How can an antibody grip a surface made largely of polar loops? This site on the phosphocarrier protein HPr offers carboxylates, amides and histidines, with only scattered nonpolar side chains. Burying polar groups strips away their water, so a binder needs to offer both replacement hydrogen bonds and a close fit. The structures and binding effects described here may be plausible, but all are computed and none is measured.

Target sequence: MRGFAELIMQIREAIIANEQGIHCRPSALIVKAFQGYPGKIRISNGNGSCDVSSVMQLLSLEMHQNCPIKIEVMGENEAAVADRLVEMFQTHFDFPPAAEA

Starting antibody Fv: VH: QVQLVQSGAEVKKPGASVKVSCKASGYSFTSLQMHWVRQAPGQGLEWMGRIVANIGSTKYAPRLQDRVTMTRDTSTSTVYMELSSLRSEDTAVYYCARLTPHGLAYWGQGTTVTVSS VL: DVVMTQSPLSLPVTLGQPASISCKSSQSLLRSNGVNYLNWFQQRPGQSPRRLIYEASNRDSGVPDRFSGSGSGTDFTLKISRVEAEDVGVYYCMQYFQNPLTFGQGTRLEIK

Predicted complex (target, then binder):
Amino acid sequence: MRGFAELIMQIREAIIANEQGIHCRPSALIVKAFQGYPGKIRISNGNGSCDVSSVMQLLSLEMHQNCPIKIEVMGENEAAVADRLVEMFQTHFDFPPAAEA
Amino acid sequence: QVQLVQSGAEVKKPGASVKVSCKASGYSFTSLQMHWVRQAPGQGLEWMGRIVANIGSTKYAPRLQDRVTMTRDTSTSTVYMELSSLRSEDTAVYYCARLTPHGLAYWGQGTTVTVSS
Amino acid sequence: DVVMTQSPLSLPVTLGQPASISCKSSQSLLRSNGVNYLNWFQQRPGQSPRRLIYEASNRDSGVPDRFSGSGSGTDFTLKISRVEAEDVGVYYCMQYFQNPLTFGQGTRLEIK
């Protein structure tokens, strides 16, 4: 039985799939997708940690293709939110380059 | 324990297609990125592409892009690689391998595909 | 694409003697977090590749301590301090810095 004051933290690992990493456009999409979540989200790697409220902070993590990240979520629906974060960070955001002529 | 079990050997004629399965067991909530690598007889290892299993997103080697398709069935924890318009140079052992934070840690046993007239 | 170049391609070694395999990449595999995105694999005859080394220098679980990896950036080395009969096979380096994942040509280790 989980009480009102009990902390429930979900931890996931994700490996960045996007060819150009989590650059400005993917960062903006992630920020928008989780805007207004009342719980706490932390994204971390070897370069640091941040929440998902700031494009600039996400960019500072330098999340390149095949790099791992850790995702921590505390709050309501934390398991579902954590799973959705894994999906977003592993999304292929970039379109294929236009055919070279 | 993570295990990758592939479907059995295939003998095909030129022009046909082959579909190789790779069943993953022992994995949990971690994301699964399955890569496919092939090895022609006496040759080195060639990357074919990968699929992000939970969302179905794919990327293929440019040389194979017109002929390869990777899919998955989440209910059975199985990924598939299909190669069409087979030629004799496609004769190889085909491996599935799981990408982890530390590289390609887990490999299937390999599936031999022989293309002969 | 990142080109991976191994040398030597054939490595006959007397049992009990050391062996050394070089792998060079056409670009640095070092990320800003200090990690080199390089694996070493052993492939015994008729078997799937087995990872020996990850992040250029870390031995995988169950790998004997006679295997060691070193190097950073573009130059990497796999060493076997004393070759045993079971070490016969082909050794590959692989970069996972970016897709496509690319492998060295392989080094075939044989006992003289």

Numbering runs sequentially along each chain. Binder residues are labelled VH or VL, and unlabelled residues belong to the target.

At the start, VH Q33 hydrogen-bonds to the I15 backbone, VH L99 and VH P101 rest against I15, and VH K59 forms a salt bridge with E19. VL contacts G46 and the stretch from E62 to C67. Each variant is built from the running best, initially this design, and compared with it.

What happens with VH L99V and VH P101G, both in CDR-H3?

Result: The variant ranks about level, and the starting design stays. The original side chains cover I15, with the proline also meeting P68. In a different pose, VH V99 lies against H92 and F95, while the VH G101 backbone hydrogen-bonds to H92. The new contacts may simply offset the old.

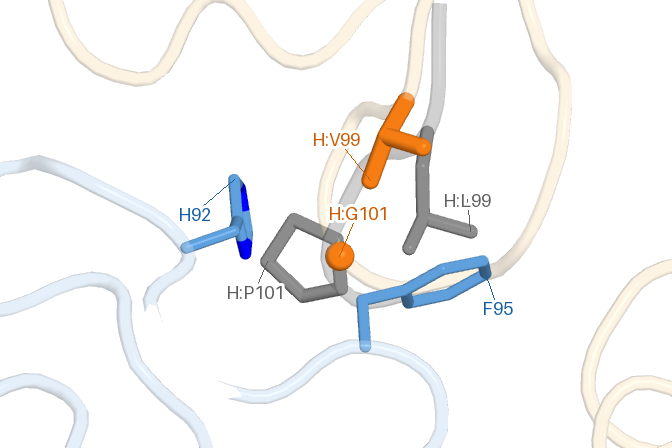
VH L99V and VH P101G near H92 and F95, with the old binder laid onto the new pose, old side chains gray, new ones orange and target residues blue. Dashes in these pictures mark polar contacts in a single prediction; the discussion ignores those that don't recur across predictions.

How does VH S57Y in CDR-H2 fare alongside VL F97G in CDR-L3?

Result: The pair comes out far ahead in the prediction and becomes the running best. Serine only grazes H92, whereas tyrosine packs against T91 and H92. VL position 97 remains marginal to Q65 and N66, and VL Y37 gains packing and a hydrogen bond with H64. The broad aromatic ring plausibly covers the target loop better, though neither edit is tested alone.

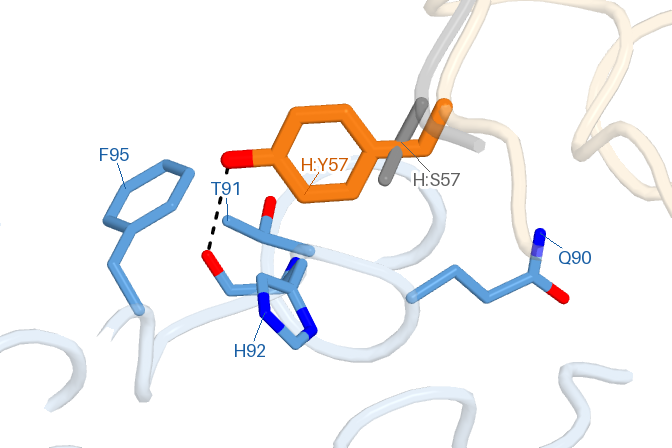
VH S57Y beside Q90, T91, H92 and F95.

What follows from VH R50I in CDR-H2 and VL R31Q in CDR-L1?

Result: This variant ranks far worse. Beforehand, VH R50 just brushes A17 and VL R31 lies against H64; afterwards, the binder cannot be placed reliably. Losing two positive charges near an acidic surface may contribute.

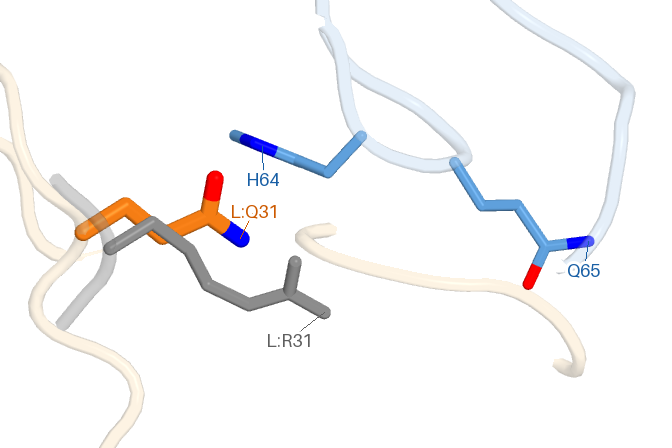
VL R31Q near H64 and Q65, overlaid on the earlier pose.

Where do VH Y57S in CDR-H2 and VL N33G in CDR-L1 leave the design?

Result: It comes out behind in the prediction. Serine gives up the tyrosine's packing on T91 and H92. VL N33 only skims the target, while the VL G33 backbone and VL S32 both gain hydrogen bonds to N47. These apparently fail to make up for the ring.

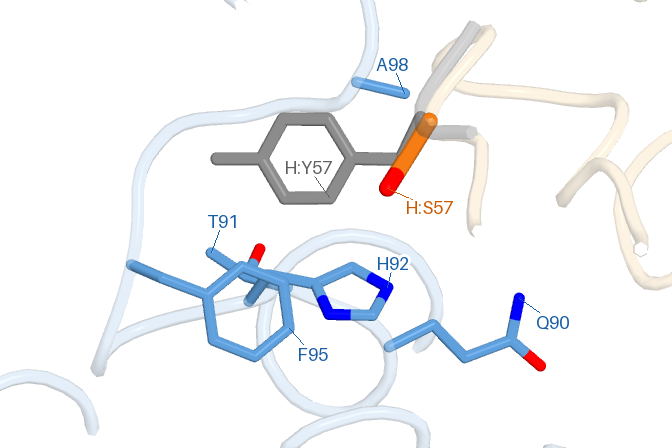
VH Y57S with Q90, T91, H92 and F95.

What is the effect of VH I55V in CDR-H2 with VL N33S in CDR-L1?

Result: The variant ranks better, and both edits join the running best. Valine keeps isoleucine's contact with E87, and VL S33 settles against G46, which asparagine hardly reaches. Nearby, VH V52 now packs against Q90, and hydrogen bonds form from VH R50 to H92 and from VL S32 to N47. Smaller side chains may let both loops seat more closely.

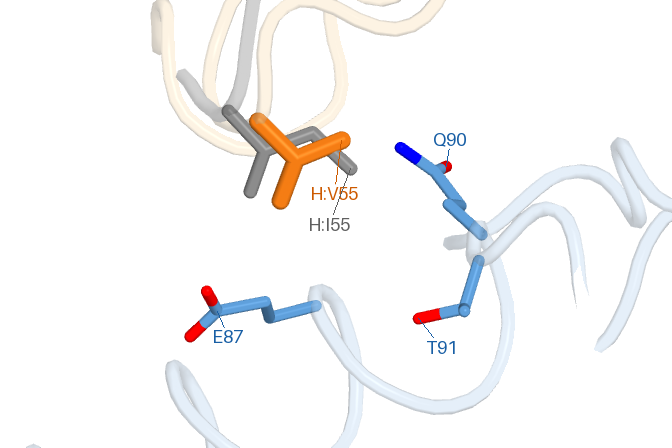
VH I55V next to E87, Q90 and T91.

How do VH L99H in CDR-H3 and VL S32E in CDR-L1 compare with the running best?

Result: They fall far behind in the prediction. The pose shifts, and histidine meets H92 and F95 in place of leucine's partner, I15. Glutamate loses serine's hydrogen bonds to N47 and E62 and finds no stable partner, perhaps because E62 repels it. VH R50 loses its bond to H92, and VL Y37 lets go of H64.

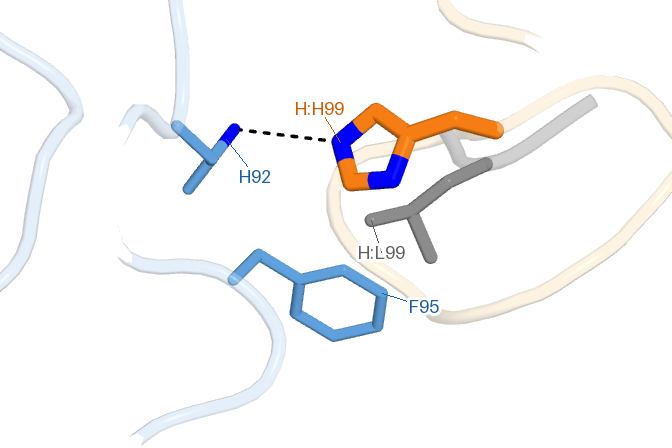
VH L99H near H92 and F95, with the old binder laid onto the new pose.

What about VH R50K in CDR-H2 with VL S32V in CDR-L1?

Result: The ranking is much worse. Lysine drops arginine's hydrogen bond to H92, and valine touches E62 but cannot supply serine's bonds. The contacts of VH V52 with Q90 and VH Y57 with T91 also go, as does the VL Y37 bond to H64. Preserving charge evidently falls short here, perhaps because hydrogen-bond geometry matters too.

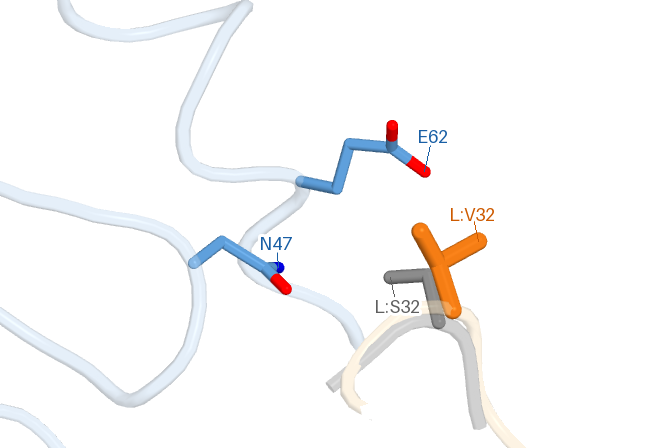
VL S32V beside N47 and E62.

How does the design respond to VH Q33L in CDR-H1 and VL R31M in CDR-L1?

Result: It ranks far worse, and no trustworthy pose emerges. Leucine's side chain cannot reproduce glutamine's hydrogen bond to the I15 backbone, and methionine removes the charge of the arginine lying against H64. Either loss could matter.

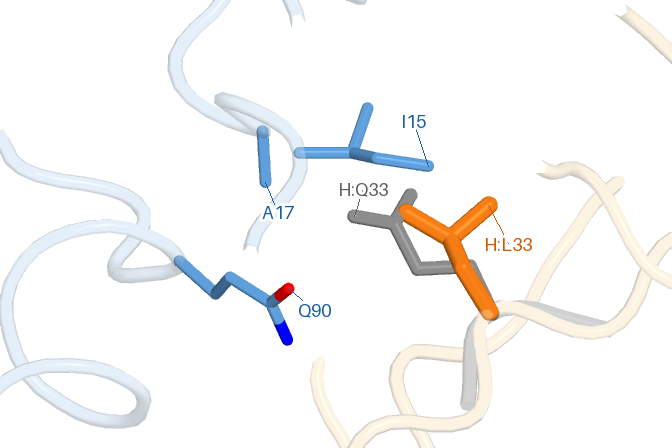
VH Q33L near I15, A17 and Q90, overlaid on the earlier pose.

What do VH S31N and VH Q33H, both in CDR-H1, do together?

Result: They put the variant far behind in the prediction, with its placement uncertain. VH S31 only skirts E13, V86 and Q90, while VH Q33 bonds to the I15 backbone. Histidine can form hydrogen bonds, but its rigid ring may not match glutamine's reach; the larger residue at VH position 31 could also interfere.

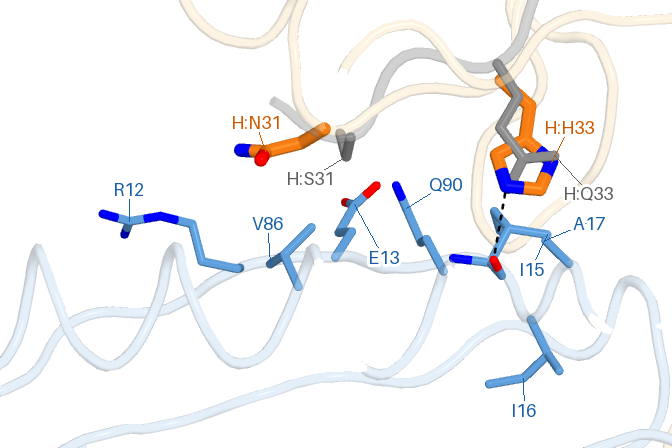
VH Q33H and VH S31N with E13, I15, V86 and Q90.

What comes of VH P101R in CDR-H3 plus VL S33G in CDR-L1?

Result: This pair ranks much worse. Arginine retains proline's contact with P68, and glycine trades packing on G46 for a backbone bond to N47. The pose moves, breaking the bonds from VH R50 to H92 and VL Y37 to H64. Both edits add backbone freedom, which may unsettle the loops.

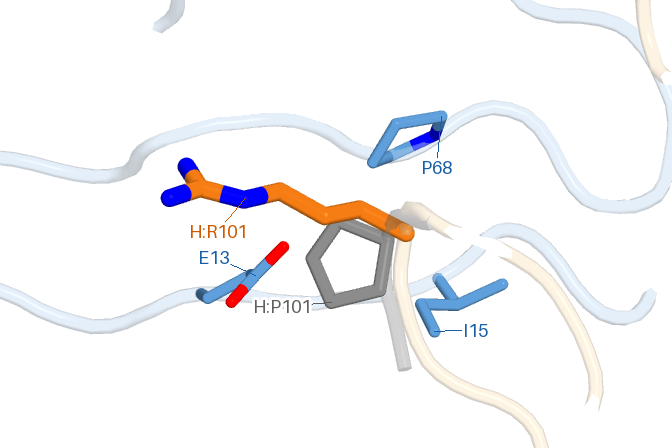
VH P101R beside E13, I15 and P68.

How does VH R50S in CDR-H2 fare with VL R31G in CDR-L1?

Result: The prediction places it far behind and yields no dependable pose. Serine is probably too short for arginine's bond to H92, and glycine has no side chain to lay against H64.

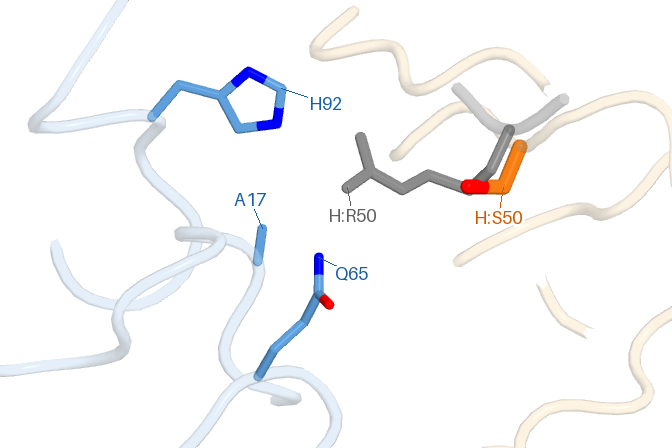
VH R50S near A17, Q65 and H92, overlaid on the earlier pose.

What happens with VH S31T in CDR-H1 and VH Y57T in CDR-H2?

Result: The variant ranks far worse. VH position 31 stays peripheral, while VH T57 keeps H92 but loses T91. VH V52 slips off Q90, although VH Q33 gains packing against I15. Threonine seems too small to span the surface that tyrosine covers.

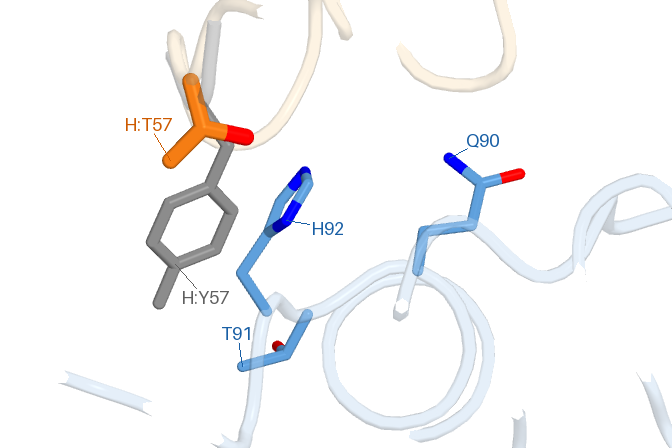
VH Y57T next to Q90, T91 and H92.

Where does VH Y57S in CDR-H2 rank when paired with VL N99S in CDR-L3?

Result: It lands far behind in the prediction, without a reliable pose. The edits remove the ring covering T91 and H92 and shorten a residue that hydrogen-bonds to Q65 and N66, plausibly loosening two separate anchors at once.

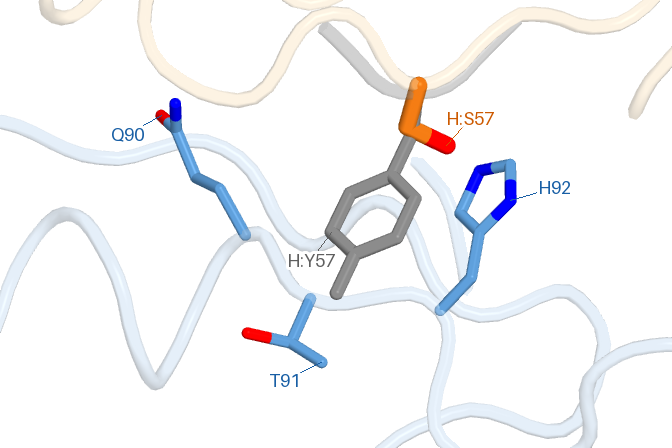
VH Y57S near Q90, T91 and H92, overlaid on the earlier pose.

What follows from VH S31A in CDR-H1 and VH Y57D in CDR-H2?

Result: The design ranks much worse. VH position 31 remains marginal, and aspartate merely brushes H92, replacing tyrosine's packing with a charge that may suit this acidic site poorly. VH N54 gains a bond to Q90 and VH P101 meets E13, but the bonds from VH Q33 to I15 and VH R50 to H92 disappear.

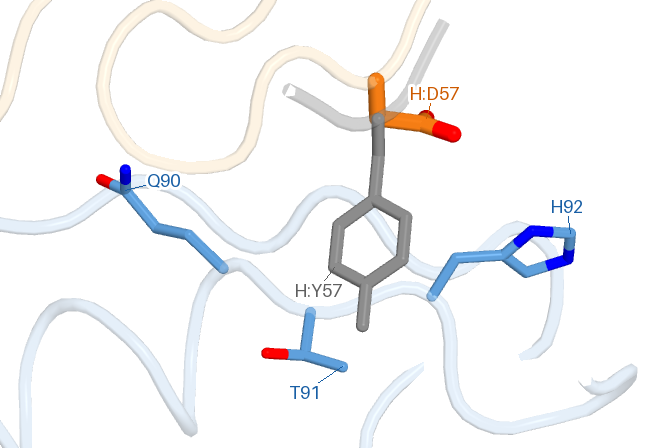
VH Y57D beside Q90, T91 and H92.

How does VH Y57S in CDR-H2 do alongside VL N99D in CDR-L3?

Result: The variant comes out behind in the prediction. Aspartate preserves asparagine's contacts with Q65 and N66 and adds a hydrogen bond to Q65, but serine again forfeits the ring's packing. VH Q33 and VH R50 lose their hydrogen bonds, while VH N54 reaches Q90 and VH L99 reaches N66. The setback is milder than with VL N99S, suggesting that asparagine's shape is useful there.

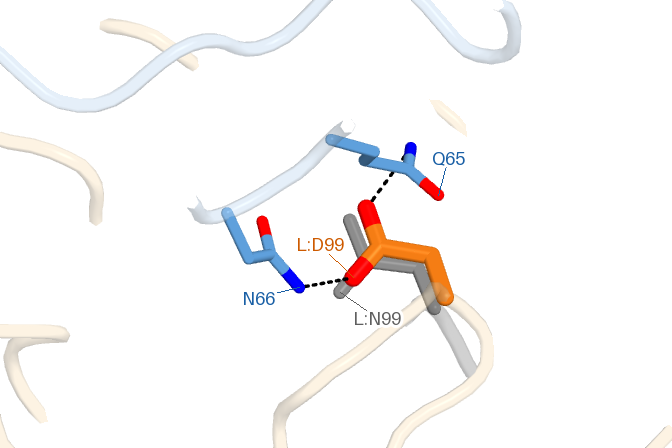
VL N99D with Q65 and N66.

The best design overall carries VH I55V, VH S57Y, VL N33S and VL F97G. It ranks far better than the start, and its interface is predicted with moderate confidence.

Final sequence: VH: QVQLVQSGAEVKKPGASVKVSCKASGYSFTSLQMHWVRQAPGQGLEWMGRIVANVGYTKYAPRLQDRVTMTRDTSTSTVYMELSSLRSEDTAVYYCARLTPHGLAYWGQGTTVTVSS VL: DVVMTQSPLSLPVTLGQPASISCKSSQSLLRSSGVNYLNWFQQRPGQSPRRLIYEASNRDSGVPDRFSGSGSGTDFTLKISRVEAEDVGVYYCMQYGQNPLTFGQGTRLEIK

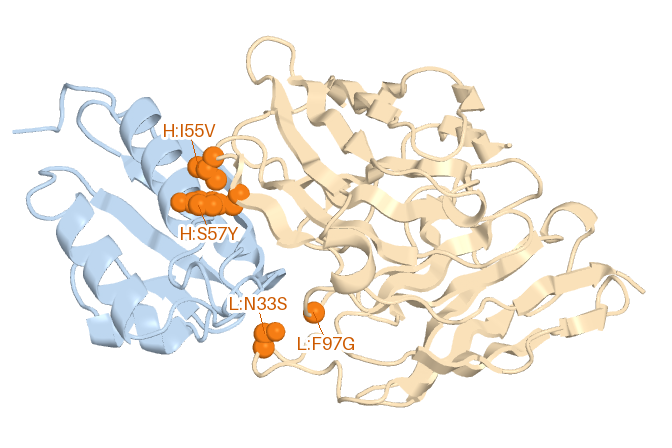
The final complex, with the target pale blue, the binder pale orange and side chains that differ from the start as orange spheres.

Against this target, the predictions favor broad packing on T91 and H92, supplied by tyrosine at VH 57, within a set of well-placed polar contacts. These come from glutamine at VH 33 for the I15 backbone, arginine at VH 50 for H92, serine at VL 32 for N47 and E62, and asparagine at VL 99 for Q65 and N66. Compact valine at VH 55 and serine at VL 33 appear to help the fit, while VH L99, VH P101 and VL R31 cover I15, P68 and H64 respectively. VH V52, VH K59, VL Y37 and VL Y96 also contact the target but are never varied.

Because the edits come in pairs, each position's preference remains an inference. On that footing, the predictions favor avoiding small or acidic replacements for VH Y57, glutamate or valine at VL 32, loss of the interface arginines, and substitutes for VH Q33 that cannot reach and bond to the target's backbone.